Side-chain changes in a minibinder for a bacterial (deoxy)nucleoside triphosphate pyrophosphohydrolase

The starting design is an 85-residue minibinder that rests its second and third helices against a bacterial (deoxy)nucleoside triphosphate pyrophosphohydrolase. All structures and binding outcomes described here are computed, not measured.

Target sequence: MEALMGVVLCQDSIKEKKQIFATERGYGEFKGQWEFPGGKIEEGETPQQALVREIREELEASIRVGDLIDTIEYDYPTFHLSMDCFWAKIISGKIVLKEAESAKWLIRDELDSIQWLPADESLIEKIGAALQFAWKDGE

Starting design: GDEALVDALIDQFNRRMAEGMPEIRQGPTLEGRLAQRRSLFLSGLAKLLKEIEDKSEEVKRELHRRIKRILDGFRAEIRAEEAAQ

Computed backbone of the complex, before any changes:
Amino acid sequence: MEALMGVVLCQDSIKEKKQIFATERGYGEFKGQWEFPGGKIEEGETPQQALVREIREELEASIRVGDLIDTIEYDYPTFHLSMDCFWAKIISGKIVLKEAESAKWLIRDELDSIQWLPADESLIEKIGAALQFAWKDGE
Amino acid sequence: GDEALVDALIDQFNRRMAEGMPEIRQGPTLEGRLAQRRSLFLSGLAKLLKEIEDKSEEVKRELHRRIKRILDGFRAEIRAEEAAQ
Repeated sequence: MEALMGVVLCQDSIKEKKQIFATERGYGEFKGQWEFPGGKIEEGETPQQALVREIREELEASIRVGDLIDTIEYDYPTFHLSMDCFWAKIISGKIVLKEAESAKWLIRDELDSIQWLPADESLIEKIGAALQFAWKDGE
Repeated sequence: GDEALVDALIDQFNRRMAEGMPEIRQGPTLEGRLAQRRSLFLSGLAKLLKEIEDKSEEVKRELHRRIKRILDGFRAEIRAEEAAQ
């Protein structure tokens, strides 16, 4: 069992469309595929604390973590992935990519313009529906 | 007609919500139950969007309008349950 945390950073664009933030892997088996930032929970952390730490480390940004979107369960050949994915918003800092190869802010119509990690595909459908209906998380 | 199609899609959405609720009600915490309700609702919306991809713009507009009202009601229910804890 690999237990991970992920975060879907959401912001309003100038044209009032909501955007989400995705990062591209630069190496490994899934090089060139896209995912959400996040990582593992360290001893003594809540999920929210882990995500705040990971985003500060990976992106040099401070976030407010919102509601859980879903828990992704995915079977890889050698282990089972369980990933809790949360909505979040940046409250301060400018994004600096410390690890990812590249990154994009995507509106709903752009979600199918990149190749997502296989484990994330079901989450993308839920995110797309949320963006279509202007889902207001954490309000 | 188009109205009958939208009615059928909304009925199916409502049946999916009802089918998922019994397991959710067994959840041990309010926070967990509400999270599962949100997830079930989003899953149902995603299915509806796929089901109307090839339908007319009139069907899509009518479904969007109906779903917006349902979403507003759902949000009100969630807020009420949070306030009642």

On the binder's second helix, Phe41, Leu42, Leu45, Ala46 and Leu49 cover parts of the target's C-terminal helix and the following loop, which holds Phe133 and Trp135. Binder Arg38, Ser39 and Lys50 make polar contacts with target Asp67, Asp70, Lys126 and Glu125. The binder's third helix meets the same loop through His64, Ile67, Leu71, Phe74 and Arg75. Each step mutates one binder residue in the reference, the best design so far.

Step 1, Arg38 to Leu, scores far below the starting design. The arginine lies against target Trp135 and forms a salt bridge with target Asp67, whereas the leucine variant cannot be placed reliably on the target. Losing both charge and reach is a likely cause.

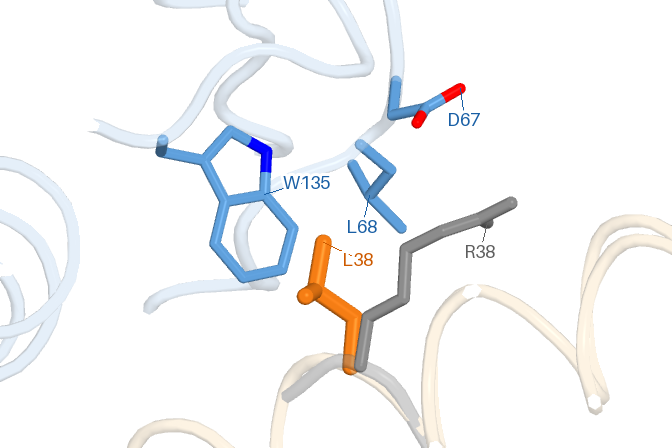
Arg38 to Leu near target Asp67, Leu68 and Trp135, with the old side chain gray, the new one orange and target residues blue. Only one of the repeated predictions is pictured each time, with dashes for its possible hydrogen bonds; the discussion ignores those that don't recur across predictions.

Step 2, Ser43 to Met, scores about level with the reference. On the second helix, the serine only grazes target Lys126, while methionine lies against it. A salt bridge also appears between binder Arg79 and target Glu139, but these additions bring no clear gain, and the serine stays.

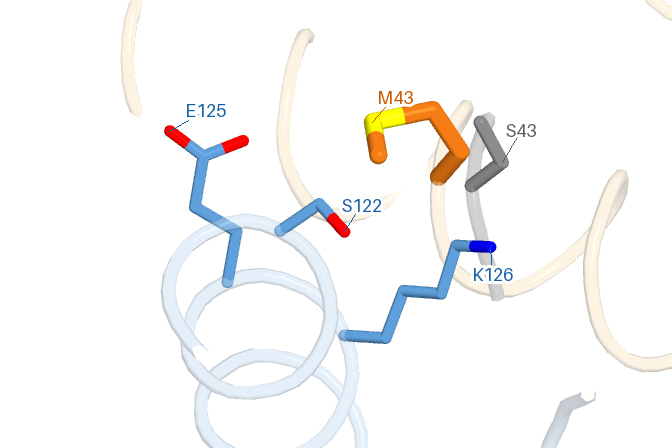
Ser43 to Met beside target Ser122, Glu125 and Lys126.

Step 3, Arg75 to Gln, gives a far better predicted binder and becomes the reference. The arginine hydrogen-bonds to the backbone of target Ala134. Glutamine instead bonds to the backbone of target Lys136 and nestles against that residue and Trp135. Elsewhere, binder His64 and Lys68 gain hydrogen bonds to the backbone of target Gln132 and Phe133, respectively, and binder Arg79 pairs with target Asp67. The shorter, neutral side chain may let the whole third helix settle along the loop.

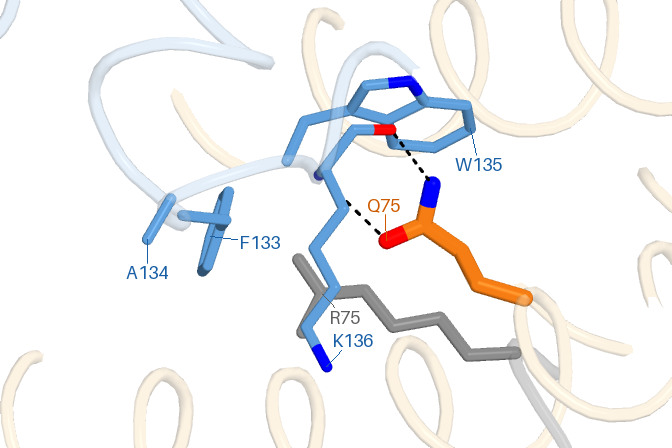
Arg75 to Gln beside target Phe133, Ala134, Trp135 and Lys136.

Step 4, His64 to Ile, scores far below this new reference. Isoleucine keeps the contact with target Phe133, but its side chain cannot hydrogen-bond to the Gln132 backbone. Binder Lys68 loses its backbone bond too, and a restored salt bridge between binder Arg38 and target Asp67 does not compensate. Polar attachment to the backbone seems to matter here.

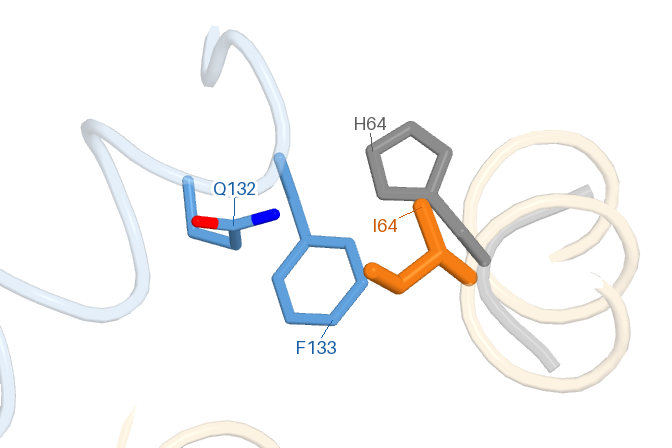
His64 to Ile beside target Gln132 and Phe133.

Step 5, Arg38 to Ser, is a far poorer predicted binder. In the reference, the arginine touches target Asp67 and Trp135 without a salt bridge, and with serine the complex is too uncertain to interpret. Together with the leucine result, this suggests that the long side chain matters, perhaps as much as its charge.

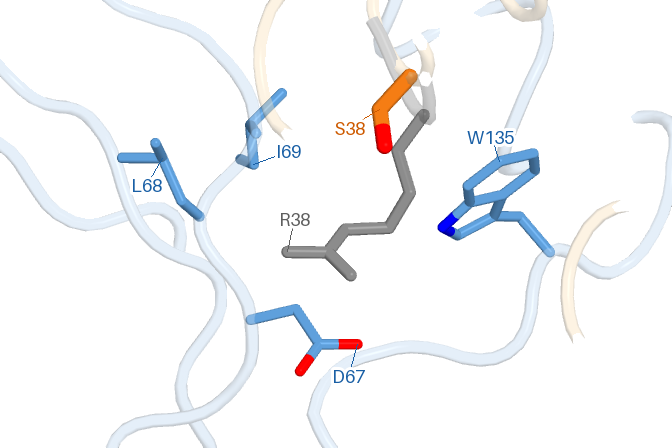
Arg38 to Ser near target Asp67, Leu68, Ile69 and Trp135.

Step 6, Lys68 to Gln, scores above the reference and replaces it, with Gln75 carried forward. The lysine bonds to the backbone of target Phe133, while glutamine bonds to that of Ala134 and also rests against this residue. An amide, able to both donate and accept hydrogen bonds, may suit the loop better. The gain comes even though binder Phe74 loosens its contact with target Trp135.

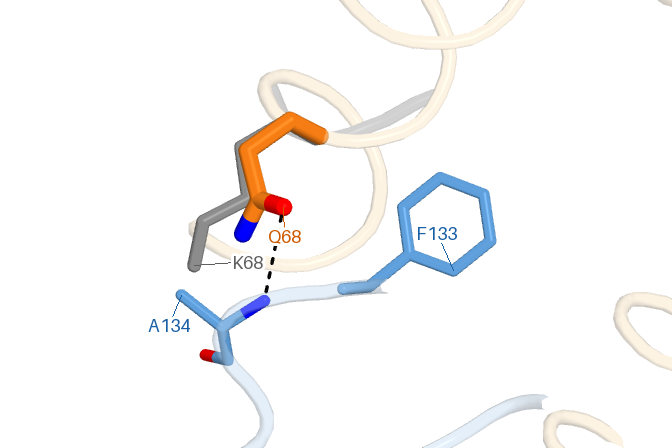
Lys68 to Gln beside target Phe133 and Ala134.

Step 7, Leu49 to Asn, scores below the reference. The leucine covers target Ala129, Gln132 and Phe133, and asparagine trades this for a hydrogen bond to Gln132. Binder Gln68 also shifts from target Ala134 to the Phe133 backbone. The new polar contact apparently does not repay the lost nonpolar cover.

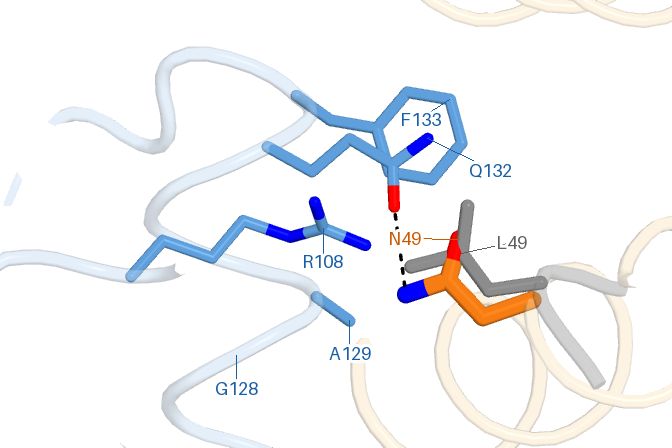
Leu49 to Asn near target Arg108, Gly128, Ala129, Gln132 and Phe133.

Step 8, Phe74 to Leu, yields a far poorer predicted binder. The phenylalanine only brushes target Trp135, and leucine makes no lasting contact, so the direct change hardly explains the drop. However, binder Leu71 loses target Phe133 and binder Gln75 loses Trp135, which suggests that the ring helps position the third helix.

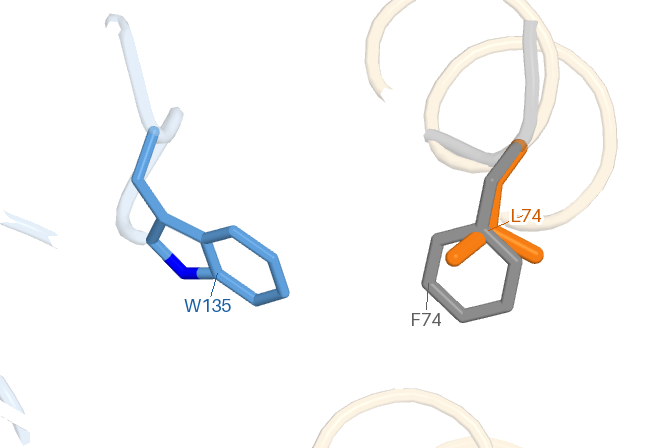
Phe74 to Leu near target Trp135.

Step 9, Asn14 to Gln, leaves the prediction essentially unchanged. This position is on the binder's first helix, and neither amide has a steady contact with the target. The asparagine is retained.

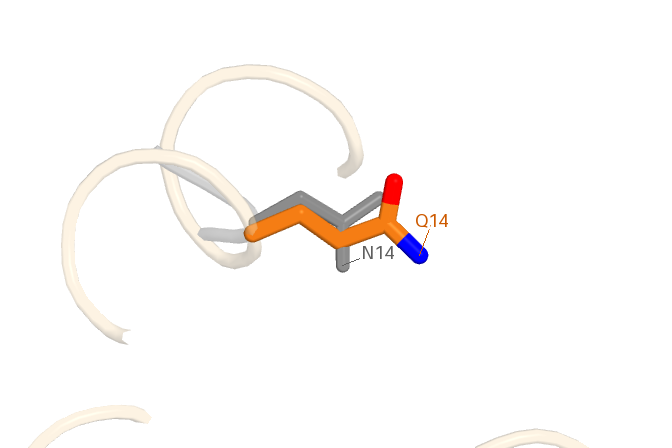
Asn14 to Gln, with no target residue near enough to draw.

Step 10, Leu71 to Val, scores about the same as the reference. Valine preserves the leucine's contacts with target Phe133 and Trp135, while binder Phe74 closes on Trp135 and binder His64 on target Gln132. The site appears to tolerate a smaller hydrophobic residue, but the reference keeps leucine.

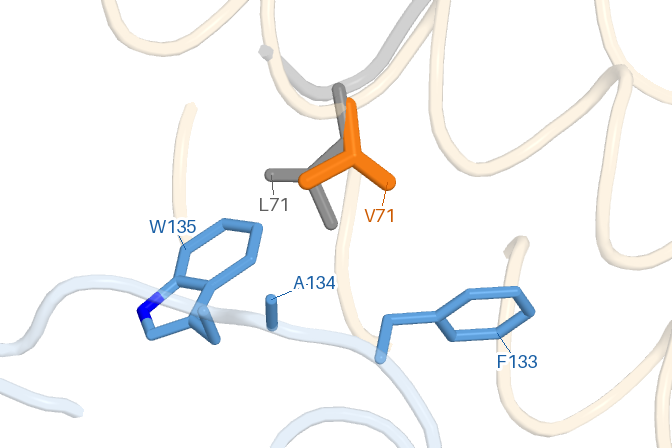
Leu71 to Val beside target Phe133, Ala134 and Trp135.

Step 11, Ala35 to Glu, is a poorer predicted binder. On the second helix, alanine only just reaches target Leu68, while glutamate presses against it. Although contacts are added elsewhere too, placing a carboxylate by a nonpolar residue, near the acidic target Asp67 and Asp70, may cost more than it gains.

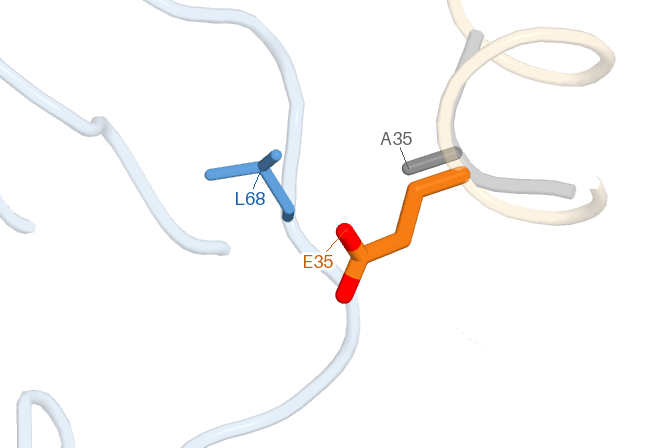
Ala35 to Glu beside target Leu68.

Step 12, Gln68 to Thr, falls below the reference. Threonine gives up both the backbone bond and the close fit with target Ala134, and merely skims Phe133. Lysine and glutamine both reach the loop backbone, so threonine is probably too short.

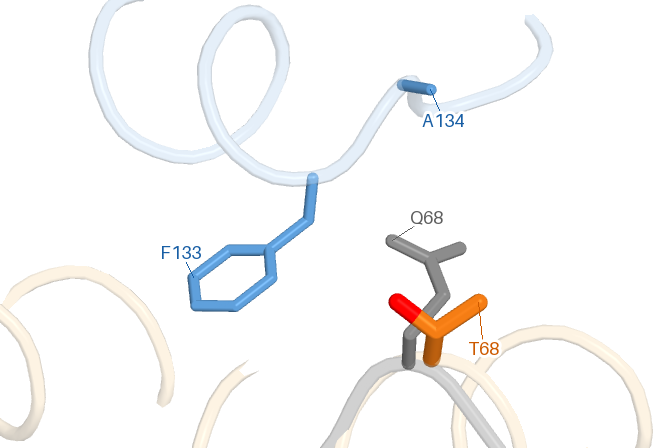
Gln68 to Thr beside target Phe133 and Ala134.

Step 13, Glu19 to Ala, scores on a par with the reference and is not adopted. Neither side chain engages the target from this first-helix position, which is consistent with the charge being dispensable.

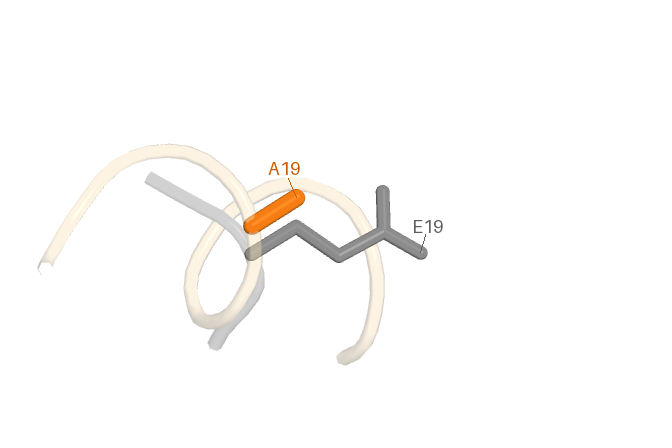
Glu19 to Ala, with no target residue within drawing range.

Step 14, Leu45 to Glu, scores far below the reference. The leucine sits against the ring of target Phe133, and with glutamate no dependable binding arrangement emerges. Burying a charge on this hydrophobic surface is the likely penalty.

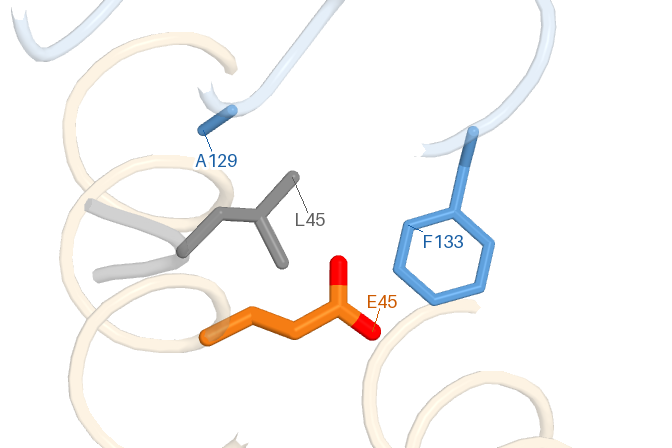
Leu45 to Glu near target Ala129 and Phe133.

Step 15, Ser39 to Trp, produces a far poorer predicted binder. The small serine hydrogen-bonds to target Asp70 and Lys126, while the tryptophan variant has no well-defined position on the target. The bulky ring probably both removes these bonds and crowds the site.

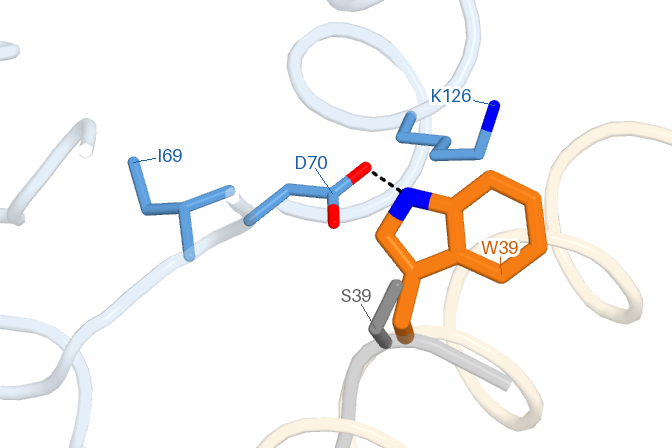
Ser39 to Trp near target Ile69, Asp70 and Lys126.

Step 16, Ala46 to His, scores far below the reference. Both residues touch target Glu125, and binder Ala35 gains contact with target Leu68, so the contacts do not account for the loss. One possibility is that the ring fits poorly where the two helices approach closely.

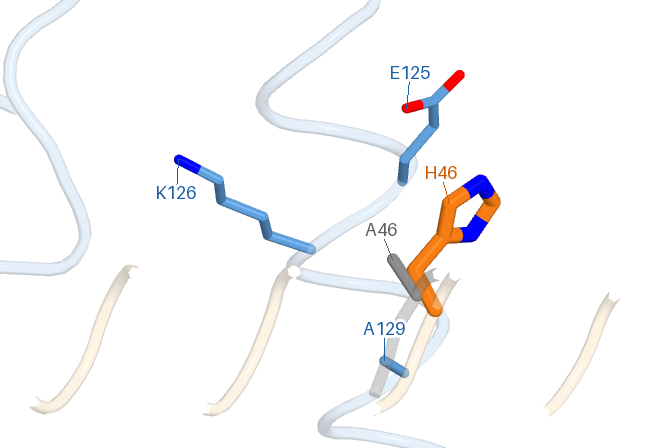
Ala46 to His beside target Glu125, Lys126 and Ala129.

The best design overall is the one from step 6, carrying Arg75 to Gln and Lys68 to Gln. It is a far better predicted binder than the starting design, and its interface is modelled with confidence.

Final design: GDEALVDALIDQFNRRMAEGMPEIRQGPTLEGRLAQRRSLFLSGLAKLLKEIEDKSEEVKRELHRRIQRILDGFQAEIRAEEAAQ

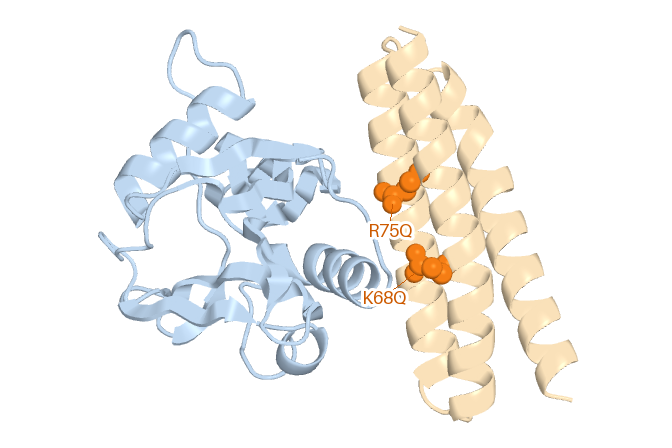
The whole final complex, with the target pale blue, the binder pale orange and the side chains that differ from the start as orange spheres.

For this target, the predictions favor nonpolar cover of Phe133 and Trp135 combined with hydrogen bonds to the backbone from Gln132 to Lys136. On the binder, the cover comes from Phe41, Leu42, Leu45, Leu49, Ile67 and Leu71, although 41, 42 and 67 are untested. Position 71 accepts valine, and the ring of Phe74 appears to support the fit. The backbone bonds come from His64, Gln68 and Gln75, with glutamine preferred at 68 and 75 over the original basic residues. The second helix also does best with a long arginine at 38, a small hydrogen-bonding serine at 39 and a compact alanine at 46.

The predictions disfavor charged or polar replacements for binder Leu45 and Leu49, bulk at 39 and 46, glutamate at 35, shorter side chains at 38, threonine at 68, and loss of the hydrogen bond at 64 or the aromatic ring at 74. The changes tried at 14, 19 and 43 make little predicted difference.